Engineer: The starting design is an antibody Fv against a bacterial metallothionein, with residues numbered sequentially along each chain.

Target: MPQCDQCGNDYANLMTIEKNGQRYGFDCFECAIEKMAPRCAVCSTRVIGHGMETDDAIYCCDHCARRAGADARA

Starting Fv: VH: QVQLVESGAEVKKPGSSVKVSCKASGGLFGIPLVSWVRQAPGQGPEWMGGIAVDLQKPKYAPKFQGRVTITADDFAGTVYMELSSLRSEDTAMYYCAKLGFLGDGLVLDVWGKGTTVTVSS VL: QSVLTQPPSVSAAPGQKVTISCSGSSSNIGAYPVSWYQQLPGTAPKLLIYDNNKRPSGIPDRFSGSKSGTSATLGITGLQTGDEADYYCGTEEENLKFTVVFGGGTKLTVL

Computed backbone of the complex, before any changes:
Amino acid sequence: MPQCDQCGNDYANLMTIEKNGQRYGFDCFECAIEKMAPRCAVCSTRVIGHGMETDDAIYCCDHCARRAGADARA
Amino acid sequence: QVQLVESGAEVKKPGSSVKVSCKASGGLFGIPLVSWVRQAPGQGPEWMGGIAVDLQKPKYAPKFQGRVTITADDFAGTVYMELSSLRSEDTAMYYCAKLGFLGDGLVLDVWGKGTTVTVSS
Amino acid sequence: QSVLTQPPSVSAAPGQKVTISCSGSSSNIGAYPVSWYQQLPGTAPKLLIYDNNKRPSGIPDRFSGSKSGTSATLGITGLQTGDEADYYCGTEEENLKFTVVFGGGTKLTVL
């Protein structure tokens, strides 16, 4: 029986997520988010939506990107 | 609090390569930036490079560009640093560290214990 | 040569005060917040001061920092023998994102 990569629960119908050529299996979205959601490089909040991705890092919002000097406008 | 542990000490010959690993307690998810810093005996720390883990995008200090390769394995919770074409001047303590912001400043707030690489003939 | 300049050593008696300077340029200290690291003998560096003058949790208030222009200063009052360590300043450098440049270090001896 395959196991969730976050909580270890045995579950026949794992949701599969592939990131960077690696496959992960989860029994629910909460486990997937807990395991894999990136964190803002500035404030450490989980980035569940689009966020702000630059060449340097992922941020939760434009405000945090500007604090880091990753100015997408200038 | 994340803990970082580097692989064991290495003794290498000139011209060879070394690959040091850094394992993060609880994995690499949630650690956006990891750096490698070295410190030769009696010297200050020297930033070698780092990696934006979620993007799999390394950056290297100009001094080490072409000799250093930094990679991350999210699943294994491990960052690697490989330094090639070793010279005696590369004898140093090598640290991995978490790079992040506190207030408006960028700092290395969590350091591994370090591992020694000795290059001798 | 390190990017930031520190005196190689300083010393003072227990209970006294000492300052450690860190000199840079407009492209580093002049533009970005300064951090300080303490490295006790045989250990990894530890963050001591961030954001020029703020202390992480667990760092006593006898450690202080300041910045003026292109220079920064670490102050230590009430010196203890356990303060014998190497001290390093660090900051960012213009056009080198997500990097830290360091001083050469200052050895503090408590006599």
């Amino acid at each position: 029986m395959p196991q969730c990569d976050q909580c270890g629960n045995d579950y026949a119908n794992l949701m599969t997520i592939e990131k960077n050529g690696q496959r992960y299996g989860f029994d629910c979205f909460e486990c997937a988010i807990e395991k894999m959601a990136p964190r803002c490089a500035v404030c450490s909040t989980r980035v569940i939506g689009h966020g702000m991705e630059t060449d340097d890092a992922i941020y939760c919002c434009d405000h945090c990107a500007r604090r880091a000097g990753a100015d997408a406008r200038a | 609090q994340v803990q970082l542990v580097e692989s064991g000490a290495e003794v290498k010959k000139p011209g060879s390569s070394v690959k040091v690993s850094c394992k993060a307690s609880g994995g690499l998810f949630g650690i956006p930036l990891v750096s490698w810093v070295r410190q030769a005996p009696g010297q200050g720390p020297e930033w070698m490079g780092g990696i934006a883990v979620d993007l799999q995008k390394p950056k290297y200090a100009p001094k080490f560009q072409g000799r250093v390769t930094i990679t991350a394995d999210d699943f294994a919770g491990t960052v690697y640093m490989e330094l090639s074409s070793l010279r005696s001047e590369d004898t140093a303590m090598y640290y991995c560290a978490k790079l992040g912001f506190l207030g408006d400043g960028l700092v290395l707030d969590v350091w591994g214990k370090g591992t020694t690489v000795t290059v001798s003939s | 040569q390190s990017v930031l300049t520190q005196p190689p050593s300083v010393s003072a008696a227990p209970g006294q005060k000492v300052t450690i300077s860190c000199s840079g340029s407009s492209s580093n200290i002049g533009a970005y917040p300064v951090s300080w690291y303490q490295q006790l003998p045989g250990t990894a560096p530890k963050l001591l001061i961030y954001d020029n003058n703020k202390r992480p949790s667990g760092i006593p208030d006898r450690f202080s920092g300041s910045k003026s222009g292109t220079s920064a200063t670490l102050g230590i009052t009430g010196l203890q023998t356990g303060d014998e360590a190497d001290y390093y300043c660090g900051t960012e450098e213009e056009n080198l994102k997500f990097t830290v440049v360091f001083g050469g270090g200052t050895k503090l001896t408590v006599l």

How does it sit?

Analyst: All structures and binding effects here are computed, and none is measured. The heavy chain (HC) makes most of the contacts. In CDR-H2, HC L55 rests on target E53, A57 and I58, while HC D54, K57 and K59 form salt bridges with target K19, D55 and D56. HC F29 and framework F75 meet target Y24, and CDR-H3 reaches target V42, R67 and A68. The light chain (LC) contributes K97 and F98 around target D56.

Engineer: The first round is HC G30S, in CDR-H1, where the glycine grazes target R39. What happens?

Analyst: Predicted affinity is about the same, so the parent sequence, our running best, stays. Serine also only grazes R39, apparently adding little.

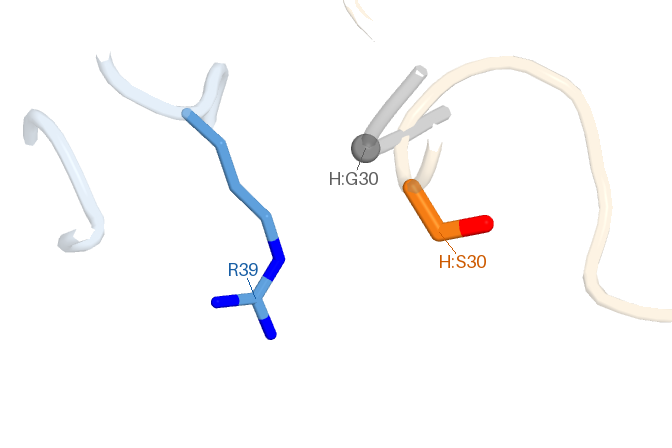
HC G30S near target R39, with the old side chain gray, the new one orange and target residues blue. Here and below, any dashes link polar atoms that lie close in one sampled model; the text goes by what most predictions agree on, which may be fewer bonds.

Engineer: What about HC P32Y? That CDR-H1 proline lies against target A41.

Analyst: It is expected to hurt and is dropped. The complex has no reliable placement, so contacts cannot explain why; tyrosine may be too bulky here.

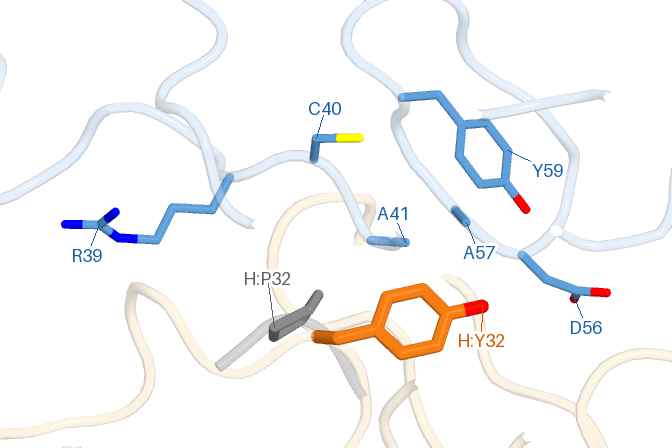
HC P32Y with target R39, C40 and A41.

Engineer: HC A52Y changes a CDR-H2 alanine that only brushes target D56. How does it fare?

Analyst: It is predicted to bind better and becomes the parent sequence. Tyrosine lies against target A41, A57 and I58 and hydrogen-bonds to the R39 backbone. It probably fills space that alanine leaves empty, with a ring for the nonpolar surface and a hydroxyl for the backbone.

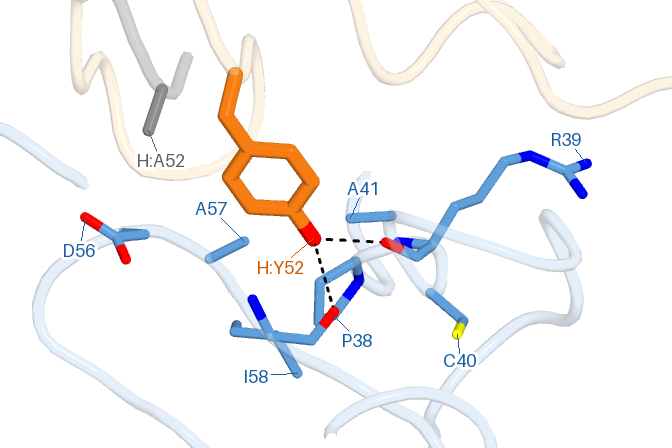
HC A52Y with target R39, A41, A57 and I58.

Engineer: And HC L33F/F101Y? L33 in CDR-H1 now touches target A41, and F101 in CDR-H3 touches target V42 and R67.

Analyst: Predicted affinity is lower, so the pair is discarded. HC Y101 keeps both contacts, while HC F33 has no stable partner. That suggests a poor fit at 33, though the swaps are not separated.

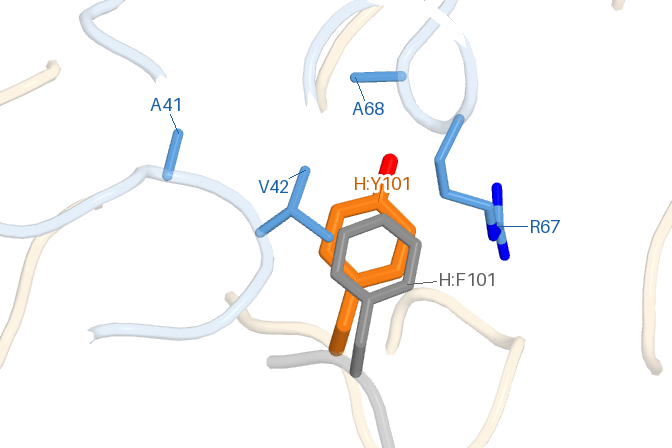
HC F101Y with target V42 and R67.

Engineer: Next is HC Y52R/L106N with LC E92P. Y52 contacts target R39, A41, A57 and I58, L106 skims target R67, and E92 forms a salt bridge with R67.

Analyst: This is predicted to be severely damaging and is rejected. No dependable binding geometry emerges. Losing the ring, losing the salt bridge or constraining CDR-L3 with proline could each contribute.

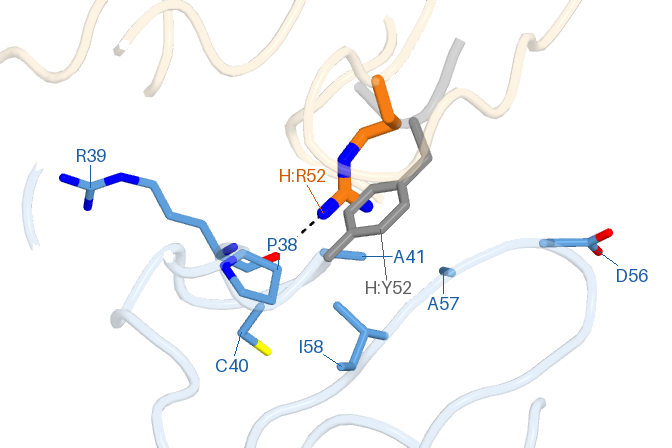
HC Y52R with target R39, A41, A57 and I58.

Engineer: What does HC G30I do to glycine's faint contact with target R39?

Analyst: The swap is predicted to be tolerated, without gain, and is not kept. Isoleucine hardly reaches R39 either, so nonpolar bulk seems to find little to grip.

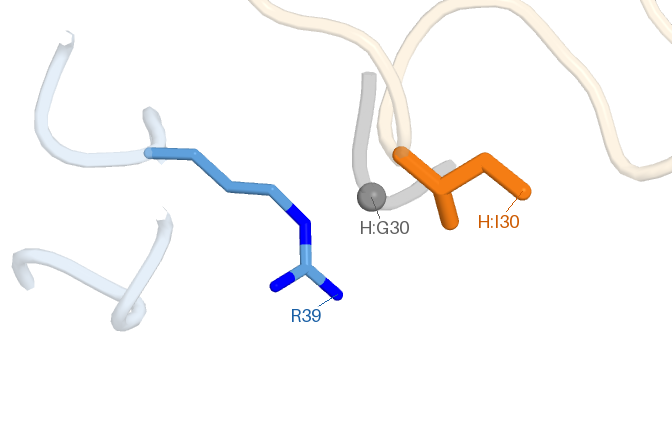
HC G30I near target R39.

Engineer: Consider HC G30N/F101Y with LC K97R. G30 grazes target R39, F101 meets target V42 and R67, and K97 in CDR-L3 pairs with target D56.

Analyst: The combination is expected to help, and all three carry forward. HC N30 hydrogen-bonds to R39, and HC Y101 keeps the same partners. LC R97 retains the salt bridge, lies along target A68 and A70, and hydrogen-bonds to the G69 backbone. The amide and the longer basic side chain are plausible contributors, but neither is isolated.

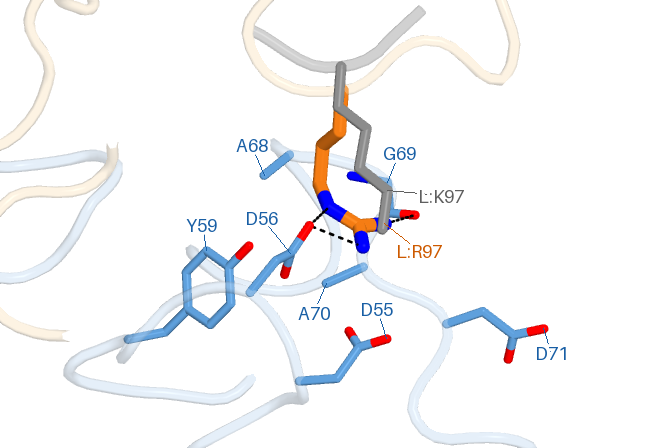
LC K97R with target D56, A68, G69 and A70.

Engineer: How about HC F29L/L55T? F29 in CDR-H1 touches target K35 and makes a backbone hydrogen bond with R39; L55 covers target E53, A57 and I58.

Analyst: That design is predicted to bind worse and is set aside. HC L29 keeps the hydrogen bond but loses K35, and HC T55 reaches only I58. The salt bridge from HC D54 to target K19 also goes. Reduced packing may explain it, with neither swap singled out.

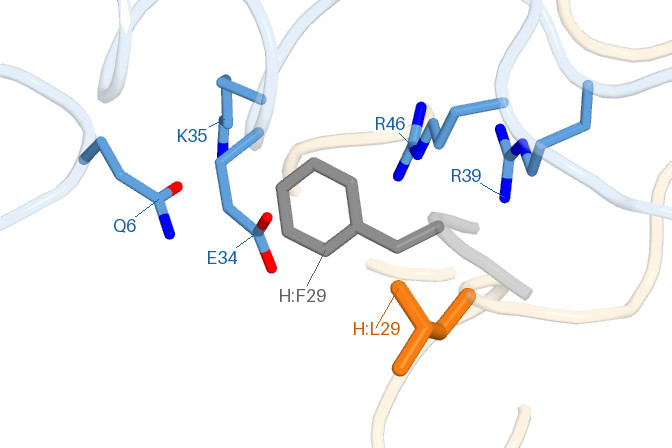
HC F29L with target K35 and R39.

Engineer: Now HC D54W. This CDR-H2 aspartate pairs with target K19, touches P38 and hydrogen-bonds to the R39 backbone.

Analyst: Predicted affinity is higher, giving a new parent sequence. Tryptophan lies against target K19, P38 and I58, hydrogen-bonds to the M36 backbone and uses its own backbone to bond with K19. Its broad ring likely buries enough surface, including lysine's hydrocarbon stretch, to outweigh the lost charge pair.

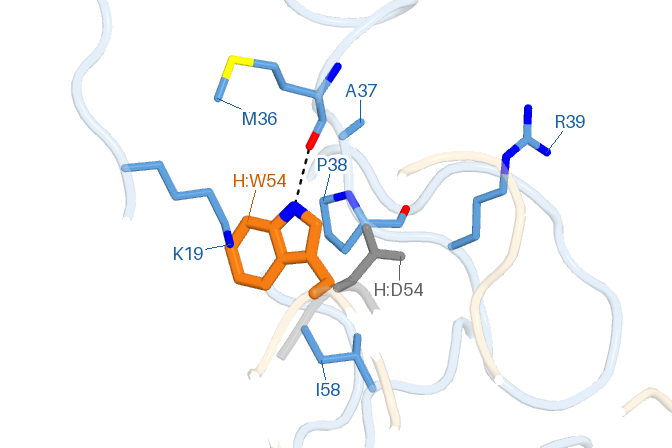
HC D54W with target K19, M36, P38 and I58.

Engineer: What follows from HC F29S/Q56Y? F29 currently touches target K19, Y24, K35 and M36, while Q56 in CDR-H2 just reaches target N20.

Analyst: The pair is predicted to be advantageous, and both swaps stay. HC S29 touches K35 and makes a backbone hydrogen bond with target R39. HC Y56 rests on N20 and hydrogen-bonds to K19. Tyrosine's reach may supply the gain, or serine may let its loop settle; this round cannot tell.

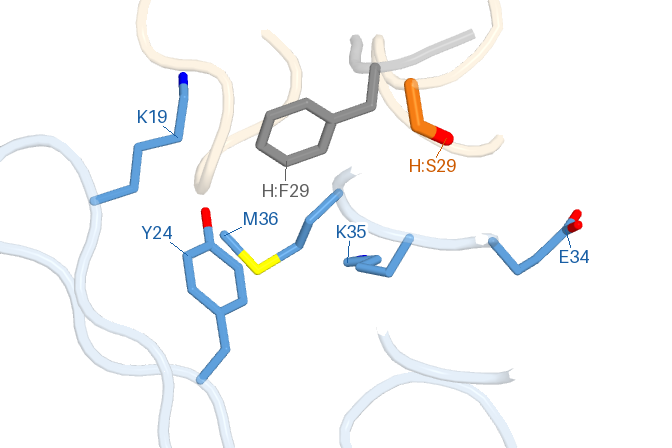
HC F29S with target K19, Y24, K35 and M36.

Engineer: Take HC L33K/Y101K with LC F98S. L33 touches target A41, Y101 touches target V42, and F98 in CDR-L3 spans target A41, A57, Y59 and A68.

Analyst: Predicted affinity is far lower, and none is adopted. HC K33 still meets A41, and HC K101 touches target V42 and C43 but brings positive charge near R67. LC S98 barely reaches A68, and LC R97 loses its salt bridges. Repulsion and the missing aromatic surface are both plausible causes.

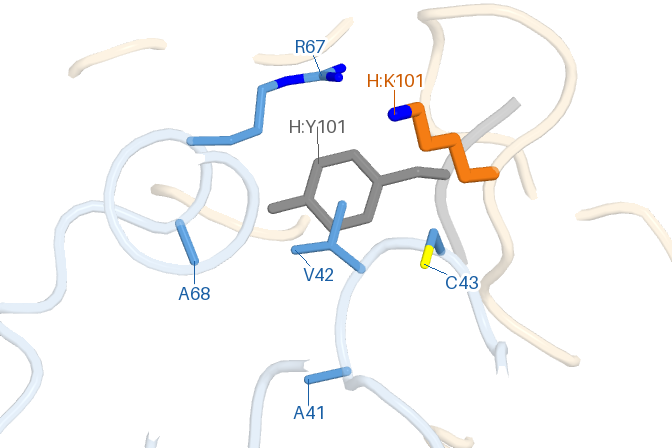
HC Y101K with target V42, C43 and R67.

Engineer: And HC Y52N/D104P? Y52 holds the target's R39 backbone, A41, A57 and I58; D104 in CDR-H3 skims target R67.

Analyst: This is expected to hurt badly, so the parent sequence stands. HC N52 loses the hydrogen bond and only brushes target D56, A57 and I58, while HC P104 still skims R67. Asparagine is probably too short to replace the ring, although proline could also disturb its loop.

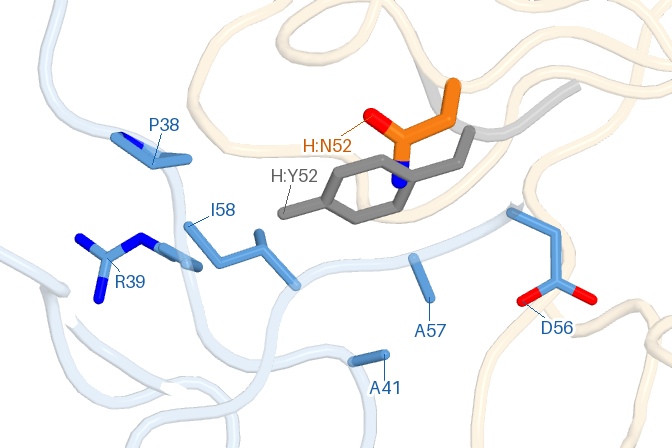
HC Y52N with target R39, A41, A57 and I58.

Engineer: HC L55E alone replaces the leucine on target E53, A57 and I58. What is the result?

Analyst: It is predicted to be damaging and is left out. Glutamate still touches E53 and I58, but loses A57 and puts negative charge beside E53. Like the earlier threonine, it seems to cover this patch less well than leucine.

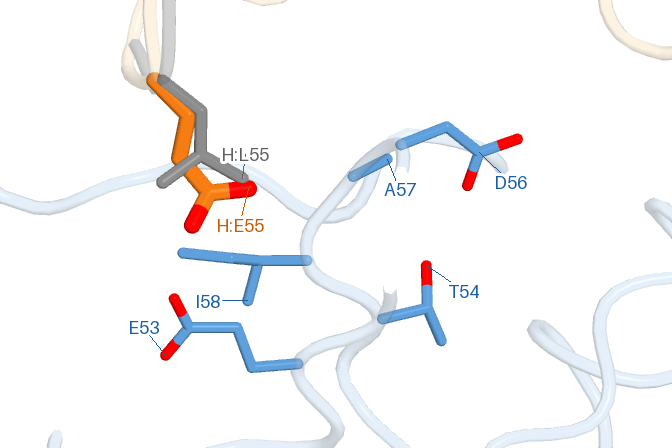
HC L55E with target E53, A57 and I58.

Engineer: What about HC Y52V with LC F98Y? Both original rings touch target A41 and A57, with Y52 also on R39 and I58, and F98 on Y59 and A68.

Analyst: The design is predicted to bind far worse and is discarded. Its placement is too uncertain to read contacts. Valine lacks tyrosine's reach and hydroxyl, a likely cost, but the effect of LC F98Y alone is unknown.

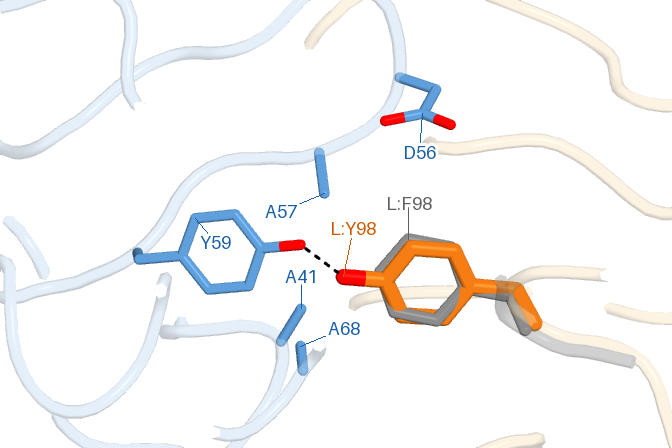
LC F98Y with target A41, A57, Y59 and A68.

Engineer: Then HC P32L, where the proline now sits against target R39?

Analyst: Predicted affinity is lower, so proline stays. Leucine actually touches more, meeting target R39, A41 and S44, but neighboring HC L33 loses A41. Together with the tyrosine result, this suggests the loop prefers proline's compact, rigid shape.

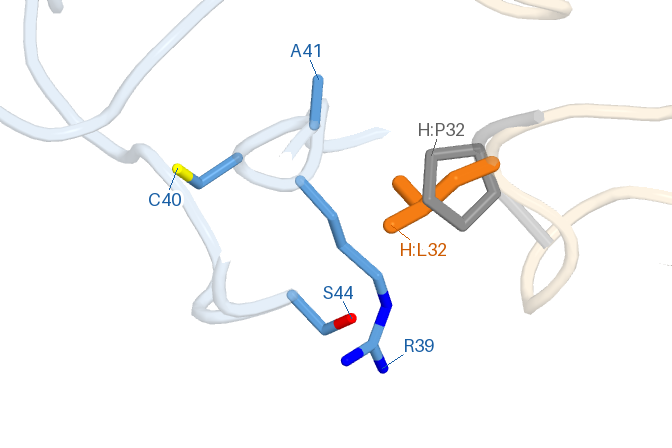
HC P32L with target R39, A41 and S44.

Engineer: HC W54D restores the starting residue. The tryptophan contacts target K19, M36, P38 and I58.

Analyst: The reversal is expected to hurt and is not retained. Aspartate gains a salt bridge and a hydrogen bond with target R39, but gives up the M36 bond and the packing against K19 and I58. HC Y56 also loses its bond to K19. Again, broad coverage appears to matter more here than a charge pair.

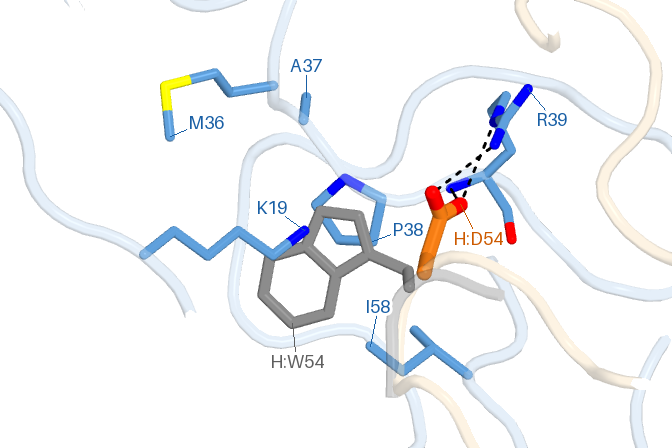
HC W54D with target K19, P38, R39 and I58.

Engineer: And LC R97F? Arginine has salt bridges with target D55 and D56, touches A68 and A70, and bonds to the G69 backbone.

Analyst: Predicted affinity is essentially unchanged, and arginine remains. Phenylalanine lies across target D56, A68, G69 and A70 without those polar bonds. Packing apparently compensates, so positive charge seems optional here.

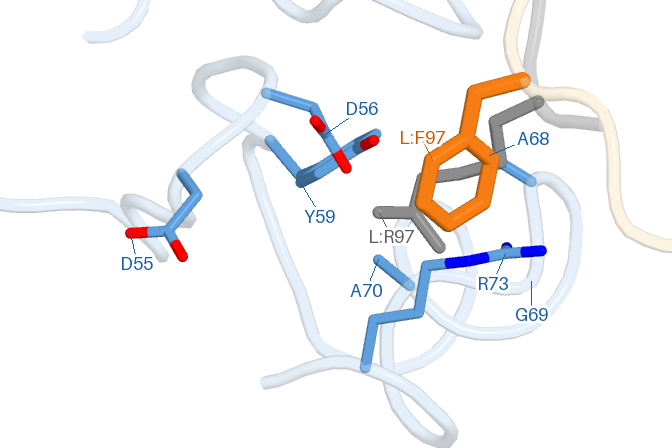
LC R97F with target D55, D56, A68, G69 and A70.

Engineer: What of HC S29D/Y52R/G105F? S29 meets target K35 and R39, Y52 sits among target R39, A41, A57 and I58, and G105 in CDR-H3 grazes target R67.

Analyst: These swaps are expected to hurt greatly and are rejected. No trustworthy arrangement is found. Every design replacing HC Y52 has much lower predicted affinity, which points to that ring, although each carries other swaps too.

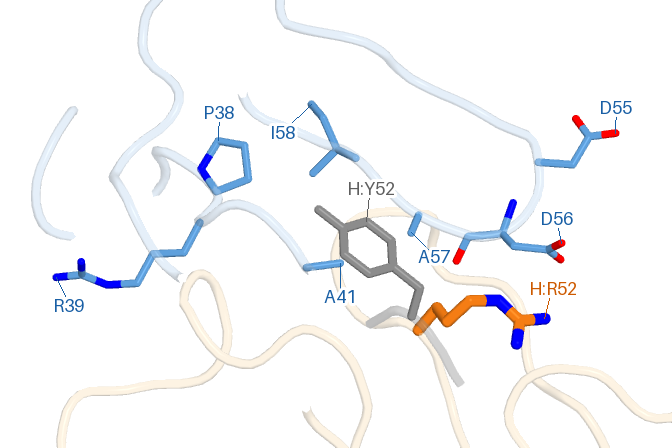
HC Y52R with target R39, A41, A57 and I58.

Engineer: Which design is best overall?

Analyst: The one carrying HC F29S/G30N/A52Y/D54W/Q56Y/F101Y and LC K97R. It is predicted to bind far better than the start, with a confidently modelled interface.

Final Fv: VH: QVQLVESGAEVKKPGSSVKVSCKASGGLSNIPLVSWVRQAPGQGPEWMGGIYVWLYKPKYAPKFQGRVTITADDFAGTVYMELSSLRSEDTAMYYCAKLGYLGDGLVLDVWGKGTTVTVSS VL: QSVLTQPPSVSAAPGQKVTISCSGSSSNIGAYPVSWYQQLPGTAPKLLIYDNNKRPSGIPDRFSGSKSGTSATLGITGLQTGDEADYYCGTEEENLRFTVVFGGGTKLTVL

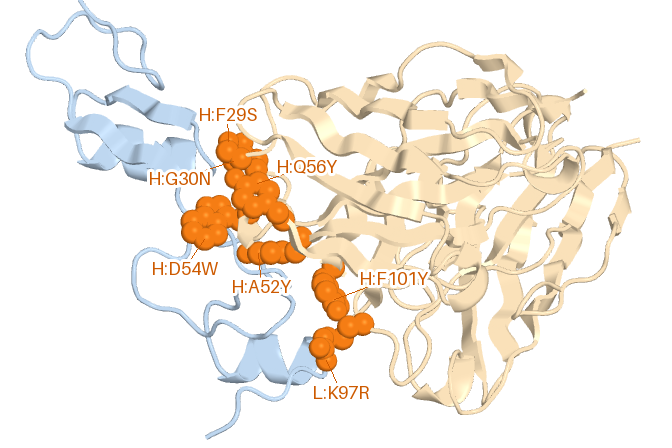
The whole final complex, with the target pale blue, the binder pale orange and side chains that differ from the start as orange spheres.

Engineer: So what does this target want from a binder?

Analyst: The predictions favor large aromatic side chains that both pack and hydrogen-bond to the target backbone: HC Y52 over target R39, A41, A57 and I58, and HC W54 against target K19, M36, P38 and I58. These have the clearest support from single swaps. Beside them, the predictions prefer nonpolar leucine at HC 55 and proline at HC 32.

With less certainty, they favor small or polar HC S29 and N30 near target R39, HC Y56 by target K19 and N20, and nonpolar cover from HC L33, HC Y101 and LC F98. HC K59 pairs with target D56, while LC 97 accepts either arginine or phenylalanine.

They argue against shrinking or charging HC 52, enlarging HC 32, and placing an acid beside target E53 or, more tentatively, a base beside target R67. An extra contact or salt bridge is not expected to help if it costs a well-fitted side chain.